# Designing a nanobody against ATPase P

The target was ATPase P from Betaproteobacteria, possibly a single domain of it.

Target sequence: MTVCEFGIIGMRDEQCLRTVTNAIQDLPGITHVEITLASGRATIEFGTFVSEADIRQAVEDAGFATE

Starting nanobody, numbered sequentially rather than by an antibody scheme: QVKLQESGGGLVQPGGSLRLSCASSVPVSIFEGIGWYRQAPGKQRELVAGIASDGSTKYADSVKGRFTISRDDAKNTVFLQMNSLTTEDTAVYYCNAELRRGDTLSDYWGQGTQVTVSS

Predicted complex (target, then binder):
Amino acid sequence: MTVCEFGIIGMRDEQCLRTVTNAIQDLPGITHVEITLASGRATIEFGTFVSEADIRQAVEDAGFATE
Amino acid sequence: QVKLQESGGGLVQPGGSLRLSCASSVPVSIFEGIGWYRQAPGKQRELVAGIASDGSTKYADSVKGRFTISRDDAKNTVFLQMNSLTTEDTAVYYCNAELRRGDTLSDYWGQGTQVTVSS
């Protein structure tokens, strides 16, 4: 299992947090998603069928920038 | 570290029964919700059944009356009893748990267990 961490910009409330979490967990092979609203920090555990780039793209497709 | 492990899947004939287990490495009582999703090939993952921290349950319409979710806090395990199975129930079944700590949301998924209903 691989872990990545990155920042998410523009999450302002619980709906944003839920939207991003759902977008990430829909990718194949995600086993853990942890996101803190105030800091924007995301920690994702995933397998071999998905990459950090795929995860970041899912977040950006949901309407939030990554850093 | 939270880990979820499914077991109990397998091959069963139509009309048969299976009981799935989701063992948690931590007390299941800490989760806001825990339950089961399934995904058949080419389909979206769908909720099957869930049990909340207060004990309330919810079920997909397609499984009501046939499936029962239950929780055993002493064993840190959630069960899905599946009766009257049909080929439409063939899927990989995933355990999912949600933990909330302040403004941090954590979602956990098991690796899945295959259920195949075939004559």
């Amino acid at each position: 299992m691989t872990v990545c961490e990155f920042g998410i910009i523009g999450m302002r409330d619980e709906q944003c947090l839920r939207t991003v979490t759902n977008a990430i967990q829909d990718l194949p092979g995600i086993t853990h998603v942890e996101i803190t609203l105030a800091s924007g920090r995301a920690t994702i555990e995933f397998g071999t069928f998905v990459s950090e780039a795929d995860i970041r793209q899912a977040v950006e497709d949901a309407g939030f920038a990554t850093e | 570290q939270v880990k979820l492990q499914e077991s109990g899947g397998g091959l069963v004939q139509p009309g048969g029964s299976l009981r799935l287990s989701c063992a948690s490495s931590v007390p299941v009582s800490i989760f806001e919700g825990i339950g089961w999703y399934r995904q058949a090939p080419g389909k979206q993952r769908e909720l099957v059944a869930g049990i909340a921290s207060d004990g309330s349950t919810k079920y997909a319409d397609s499984v009501k009356g046939r499936f029962t979710i239950s929780r055993d806090d002493a064993k840190n395990t959630v069960f899905l009893q599946m009766n009257s199975l049909t080929t439409e129930d063939t899927a990989v079944y995933y355990c999912n748990a949600e933990l909330r700590r302040g403004d941090t949301l954590s979602d956990y998924w098991g690796q899945g267990t295959q259920v195949t209903v075939s004559s």

Every structure and binding outcome here came from computation rather than experiment.

## Step 1: E32D

The starting nanobody served as the first template, the running best against which a swap was judged. Its E32, in CDR1, had no steady contact with the target. Shortening it to aspartate was predicted to be beneficial.

D32 made no steady contact either, although binder D107 gained a salt bridge to target R18. Any benefit was probably indirect. E32D was carried forward.

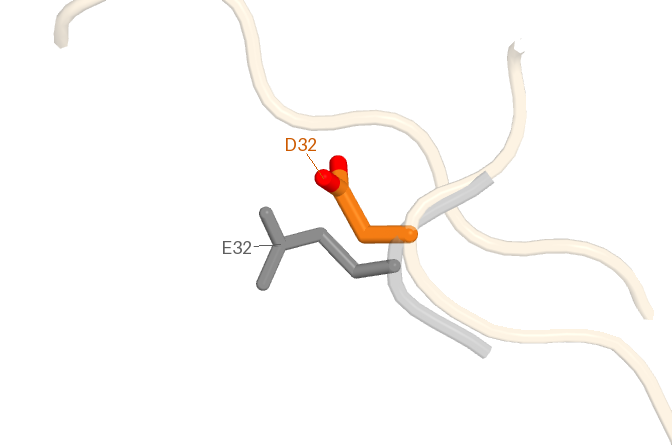
E32D, with no target residue near enough to draw; close-ups show the old side chain in gray, the new in orange and target residues in blue. These views use one predicted model apiece and draw its polar contacts as dashes; the text goes by what most predictions agree on, which may be fewer bonds.

## Step 2: S29T+K58T+R100E

Binder S29 in CDR1 and K58 in CDR2 had no steady target contacts, while R100 in CDR3 formed a salt bridge with target E14. The predicted effect of the three swaps was positive.

E100 now paired with target R18, despite lying near the like-charged E14. Binder L105 gained packing against R18, and D107 lost its bridge to it. The charge reversal plausibly suited R18, but no swap was isolated. All three entered the template.

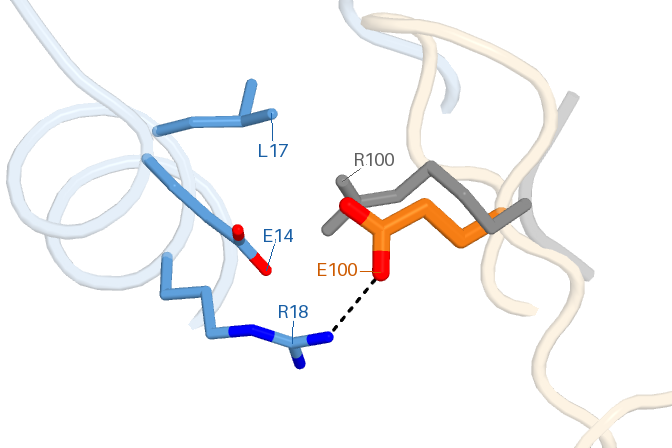
R100E beside target E14, L17 and R18.

## Step 3: T104I

Binder T104, in CDR3, rested against target E34 and T36 and hydrogen-bonded to T36. Isoleucine was predicted to be strongly deleterious.

No reliable binding pose emerged. Isoleucine kept the branched shape but added bulk and removed the hydroxyl, probably a poor match for this polar spot.

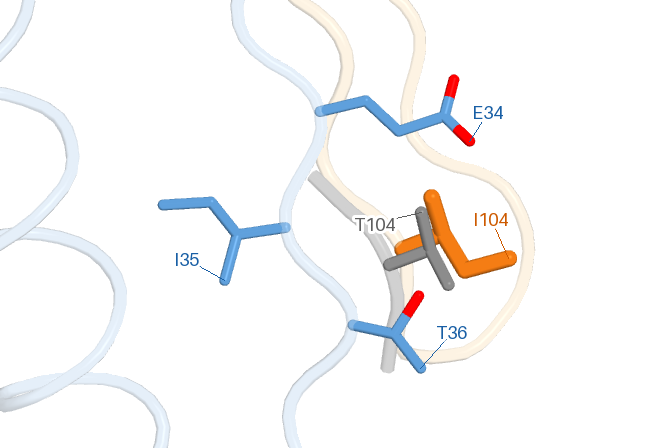
T104I beside target E34, I35 and T36.

## Step 4: T104R+L105S+Y108L

In CDR3, T104 touched target E34 and T36, L105 lay against target L17, R18 and T21, and Y108 packed and hydrogen-bonded with target H32. The calculation heavily disfavored this combination.

The variant could not be placed with confidence. Losing the leucine's nonpolar bulk was one possible cause, inseparable here from the other swaps.

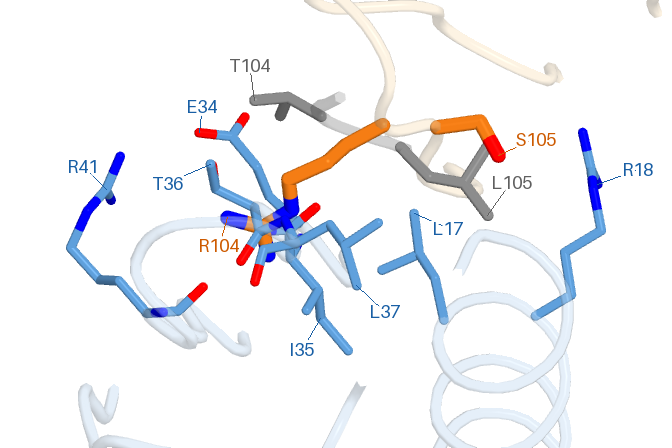
L105S and T104R laid onto the template's pose, near target residues including L17, R18, E34 and T36.

## Step 5: T104S

Serine kept the hydroxyl of binder T104, the residue touching target E34 and T36, but dropped its methyl group. The variant was expected to be a much weaker binder.

Its position on the target was uncertain. A hydroxyl alone was apparently insufficient, perhaps because threonine's branch supplied packing and encouraged an extended backbone.

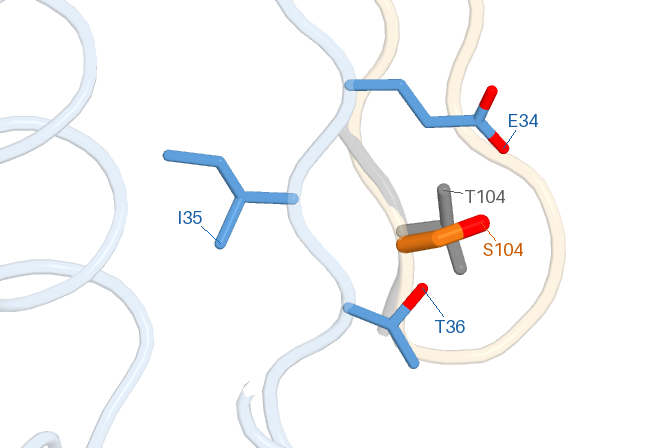
T104S with target E34, I35 and T36.

## Step 6: E98Q

Binder E98, in CDR3, formed a salt bridge with R18 on a target helix. Glutamine was expected to reduce affinity sharply.

No dependable complex was obtained. Because the swap removed the charge while nearly preserving size, the attraction to R18 was the likely loss.

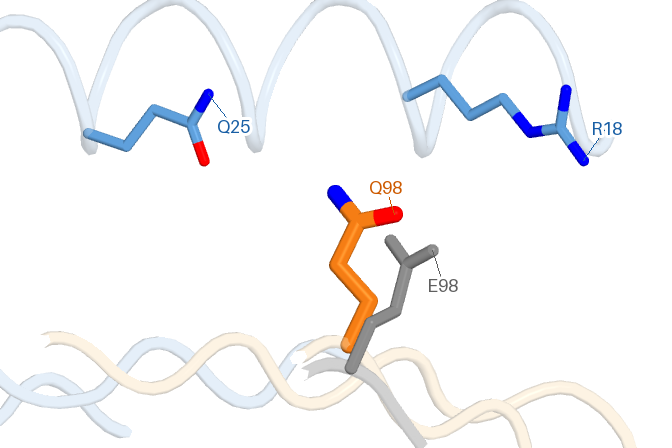
E98Q near target R18 and Q25.

## Step 7: E100V

Binder E100 bridged to target R18 while sitting close to target E14. The predicted effect of valine was negative.

V100 only grazed R18, and binder L105 lost its packing there. The salt bridge seemed to be worth more than relief from repulsion by E14, so E100 stayed.

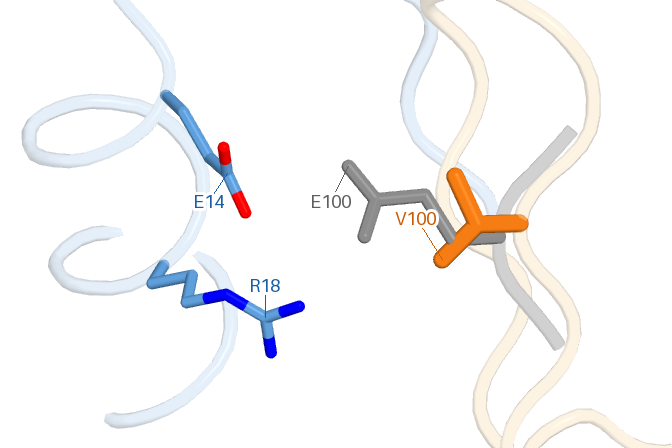
E100V near target E14 and R18.

## Step 8: Y108M

Binder Y108 lay against target H32 and hydrogen-bonded to it. Methionine was disfavored by the calculation.

M108 still touched H32, but without the hydrogen bond. A flexible chain probably matched the histidine less well than a flat ring bearing a hydroxyl.

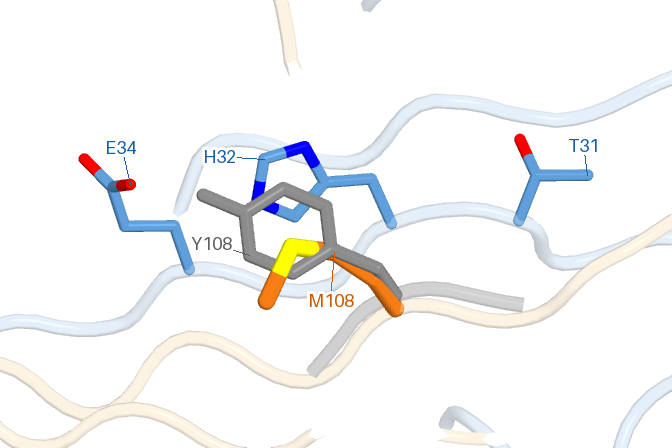
Y108M beside target T31, H32 and E34.

## Step 9: D103M

Binder D103, in CDR3, packed against target L37, paired with its backbone and hydrogen-bonded to the backbone of target A38. Methionine was predicted to be highly deleterious.

The model offered no trustworthy pose. A short polar side chain may have been needed to engage the backbone of this target loop, a role methionine could hardly fill.

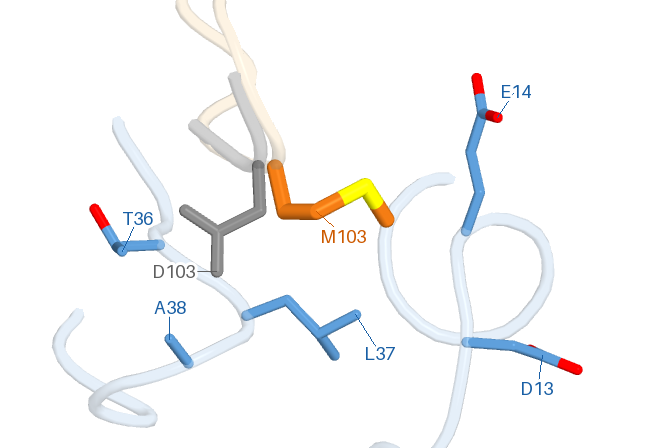
D103M among target D13, E14, T36, L37 and A38.

## Step 10: Y108L

Leucine replaced binder Y108, the partner of target H32, this time alone. The swap was expected to reduce affinity.

Like methionine, L108 kept the packing and lost the hydrogen bond. Nonpolar contact alone apparently did not substitute for tyrosine.

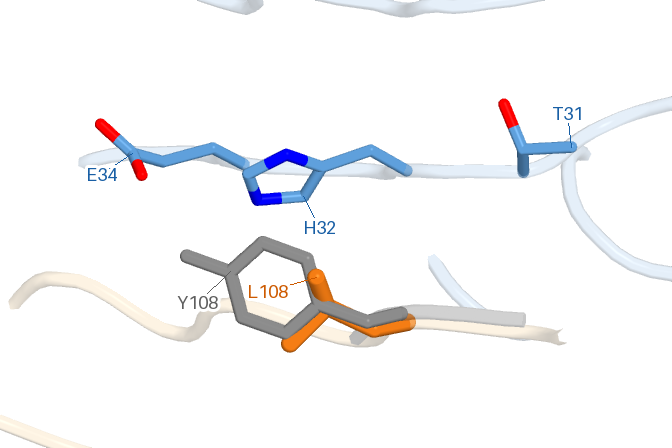
Y108L with target T31, H32 and E34.

## Step 11: T104Y+D107M+Y108K

Binder T104 contacted target E34 and T36, and Y108 contacted target H32. D107, also in CDR3, touched target T21 and paired with the backbone of target V33. Together, the swaps had a strongly negative predicted effect.

Y104 packed and hydrogen-bonded with E34 but left T36. M107 kept its predecessor's contacts and added packing on target Q25 and a backbone hydrogen bond to H32. K108 touched H32 and bridged to target E45. Elsewhere, binder S106 lost its bond to E34, and binder W109 its packing on Q25. The new contacts seemingly did not repay these losses, though no single swap could be blamed. The template was unchanged.

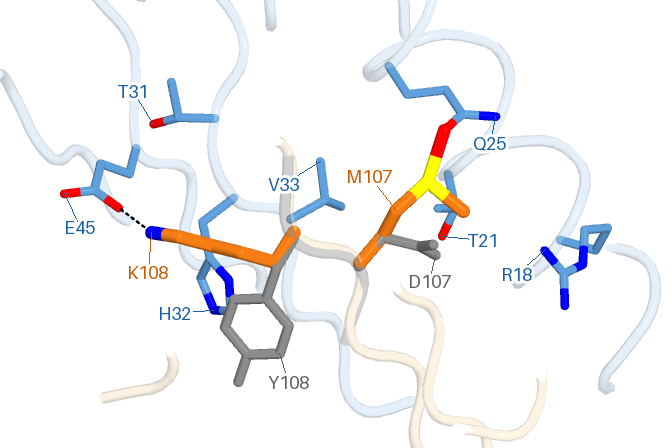
D107M and Y108K among target residues including T21, Q25, H32, V33 and E45.

## Step 12: Y108N

Binder Y108 offered target H32 both packing and a hydrogen bond. With asparagine there, the design was expected to be a weaker binder.

N108 hydrogen-bonded to H32 but no longer packed against it, and binder S106 lost its bond to target E34. Together with steps 8 and 10, this suggested that neither a small polar group nor an aliphatic chain could stand in for the tyrosine ring.

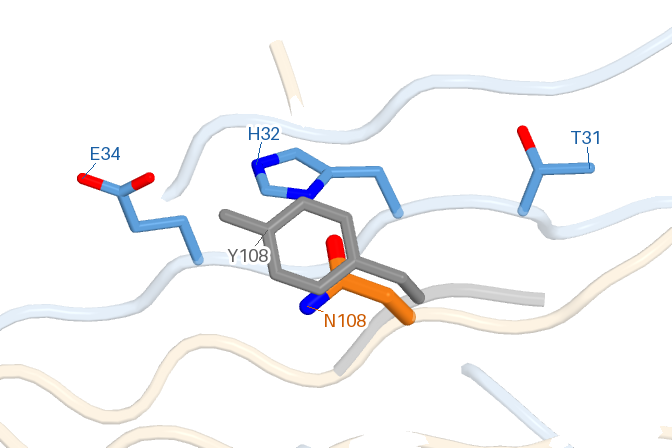
Y108N near target T31, H32 and E34.

## Step 13: E98Q+D103Y+T104F

Binder E98 paired with target R18, D103 engaged target L37 and A38, and T104 met target E34 and T36. The calculation strongly disfavored the triple swap.

No convincing pose was found. E98Q had been damaging alone, and two aromatic rings in place of small polar groups may have added crowding.

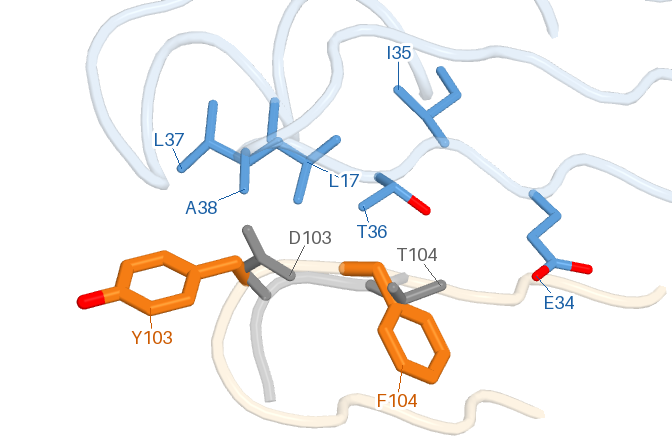
D103Y and T104F near target residues including E34, T36, L37 and A38.

## Step 14: L105T

Binder L105 nestled against the helical target residues L17, R18 and T21, while its backbone paired with target I35. Threonine was expected to reduce affinity greatly.

T105 kept only the backbone bond, and binder E98 and E100 both lost their bridges to R18. Leucine thus appeared to cover the helix and also to help position R18 for its acidic partners.

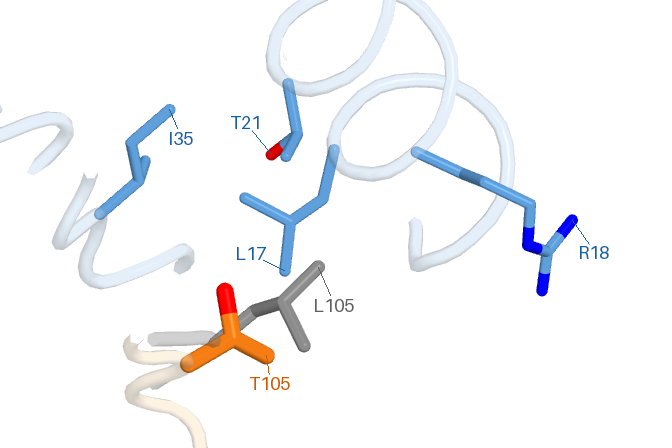
L105T among target L17, R18, T21 and I35.

## Step 15: D107M

Binder D107 touched target T21 and made a backbone hydrogen bond with target V33. Methionine alone was expected to enhance affinity greatly.

M107 kept the backbone bond but no longer packed on T21, so the contacts did not explain the gain. Possibly it avoided the cost of partly burying a charge, or eased repulsion within an acidic CDR3. The accompanying swaps in step 11 had evidently masked its value. D107M joined the template.

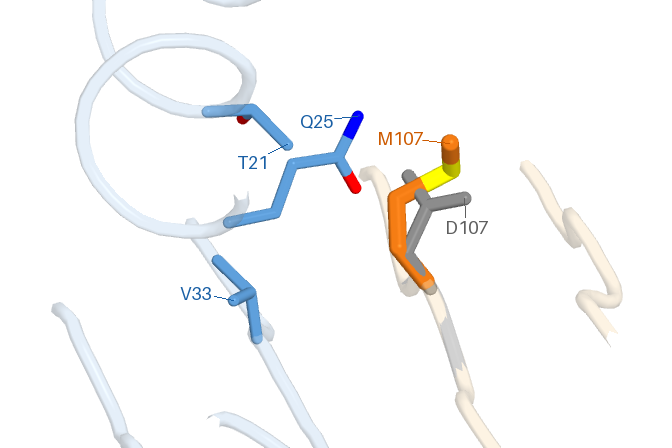
D107M beside target T21, Q25 and V33.

## Step 16: D103S+L105M+Y108D

In the new template, D103 engaged target L37 and A38, and L105 lay on the target helix. Y108 packed against target H32, now without a hydrogen bond. The three swaps were predicted to be severely deleterious.

S103 kept only the backbone pairing with L37, M105 preserved leucine's contacts, and D108 packed and hydrogen-bonded with H32. Binder M107 gained packing on target Q25 as W109 lost it, and binder S106 lost its bond to target E34. The looser hold on the target loop may have mattered, but the effects were not separable.

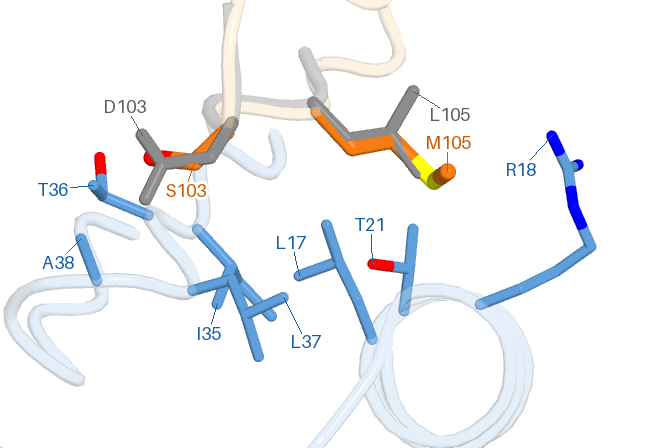
L105M and D103S among target residues including L17, R18, T21, L37 and A38.

## Step 17: T104V

Binder T104 packed against target E34 and T36 and hydrogen-bonded to T36. Valine, with a methyl in place of the hydroxyl, had a negative predicted effect.

V104 kept the packing but lost the hydrogen bond, while binder M107 gained contact with target Q25. The penalty was milder than those of serine and isoleucine on the earlier template. This suggested that both shape and hydroxyl mattered, and T104 was retained.

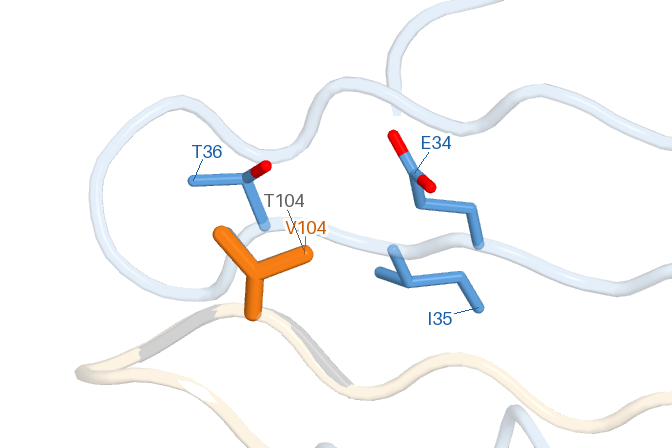
T104V beside target E34, I35 and T36.

## The final design

The best design came from step 15 and carried S29T+E32D+K58T+R100E+D107M. It had a confidently modelled interface and was expected to be a much stronger binder than the starting nanobody.

Final sequence: QVKLQESGGGLVQPGGSLRLSCASSVPVTIFDGIGWYRQAPGKQRELVAGIASDGSTTYADSVKGRFTISRDDAKNTVFLQMNSLTTEDTAVYYCNAELERGDTLSMYWGQGTQVTVSS

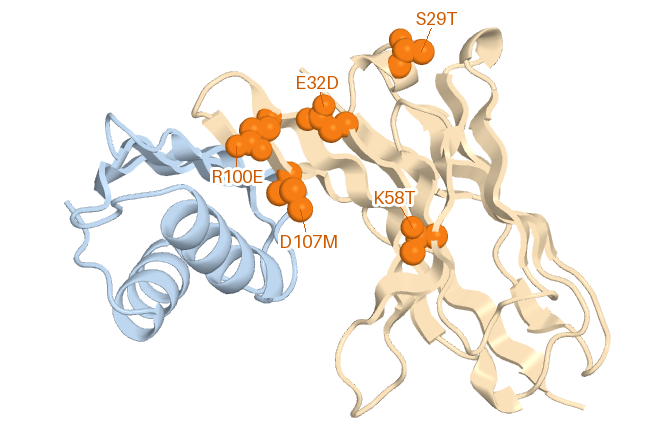
The final complex, with the target in pale blue, the binder in pale orange and the changed side chains as orange spheres.

## What this target wants from a binder

The predictions favored an extended CDR3 running along a target strand and into the adjoining loop. Binder positions 103, 105, 107 and 109 paired backbone to backbone with target L37, I35, V33 and T31, respectively.

Along this stretch, they favored aspartate at 103 for the loop, threonine's small branch and hydroxyl at 104, and leucine at 105 against the helix. Methionine was preferred to aspartate at 107, and tyrosine was preferred at 108, against target H32. Acidic side chains at 98 and 100 complemented target R18.

Other contacts were present but never tested by a swap. Binder S106 bonded to target E34, while in the framework K3 paired with target E45, R45 bonded to the backbone of target Q25, and W109 lay against target Q25 and T31.

The calculations argued against neutralizing binder 98 or 100, placing a long nonpolar chain at 103, changing the size or polarity of 104, making 105 small and polar, or removing the ring at 108.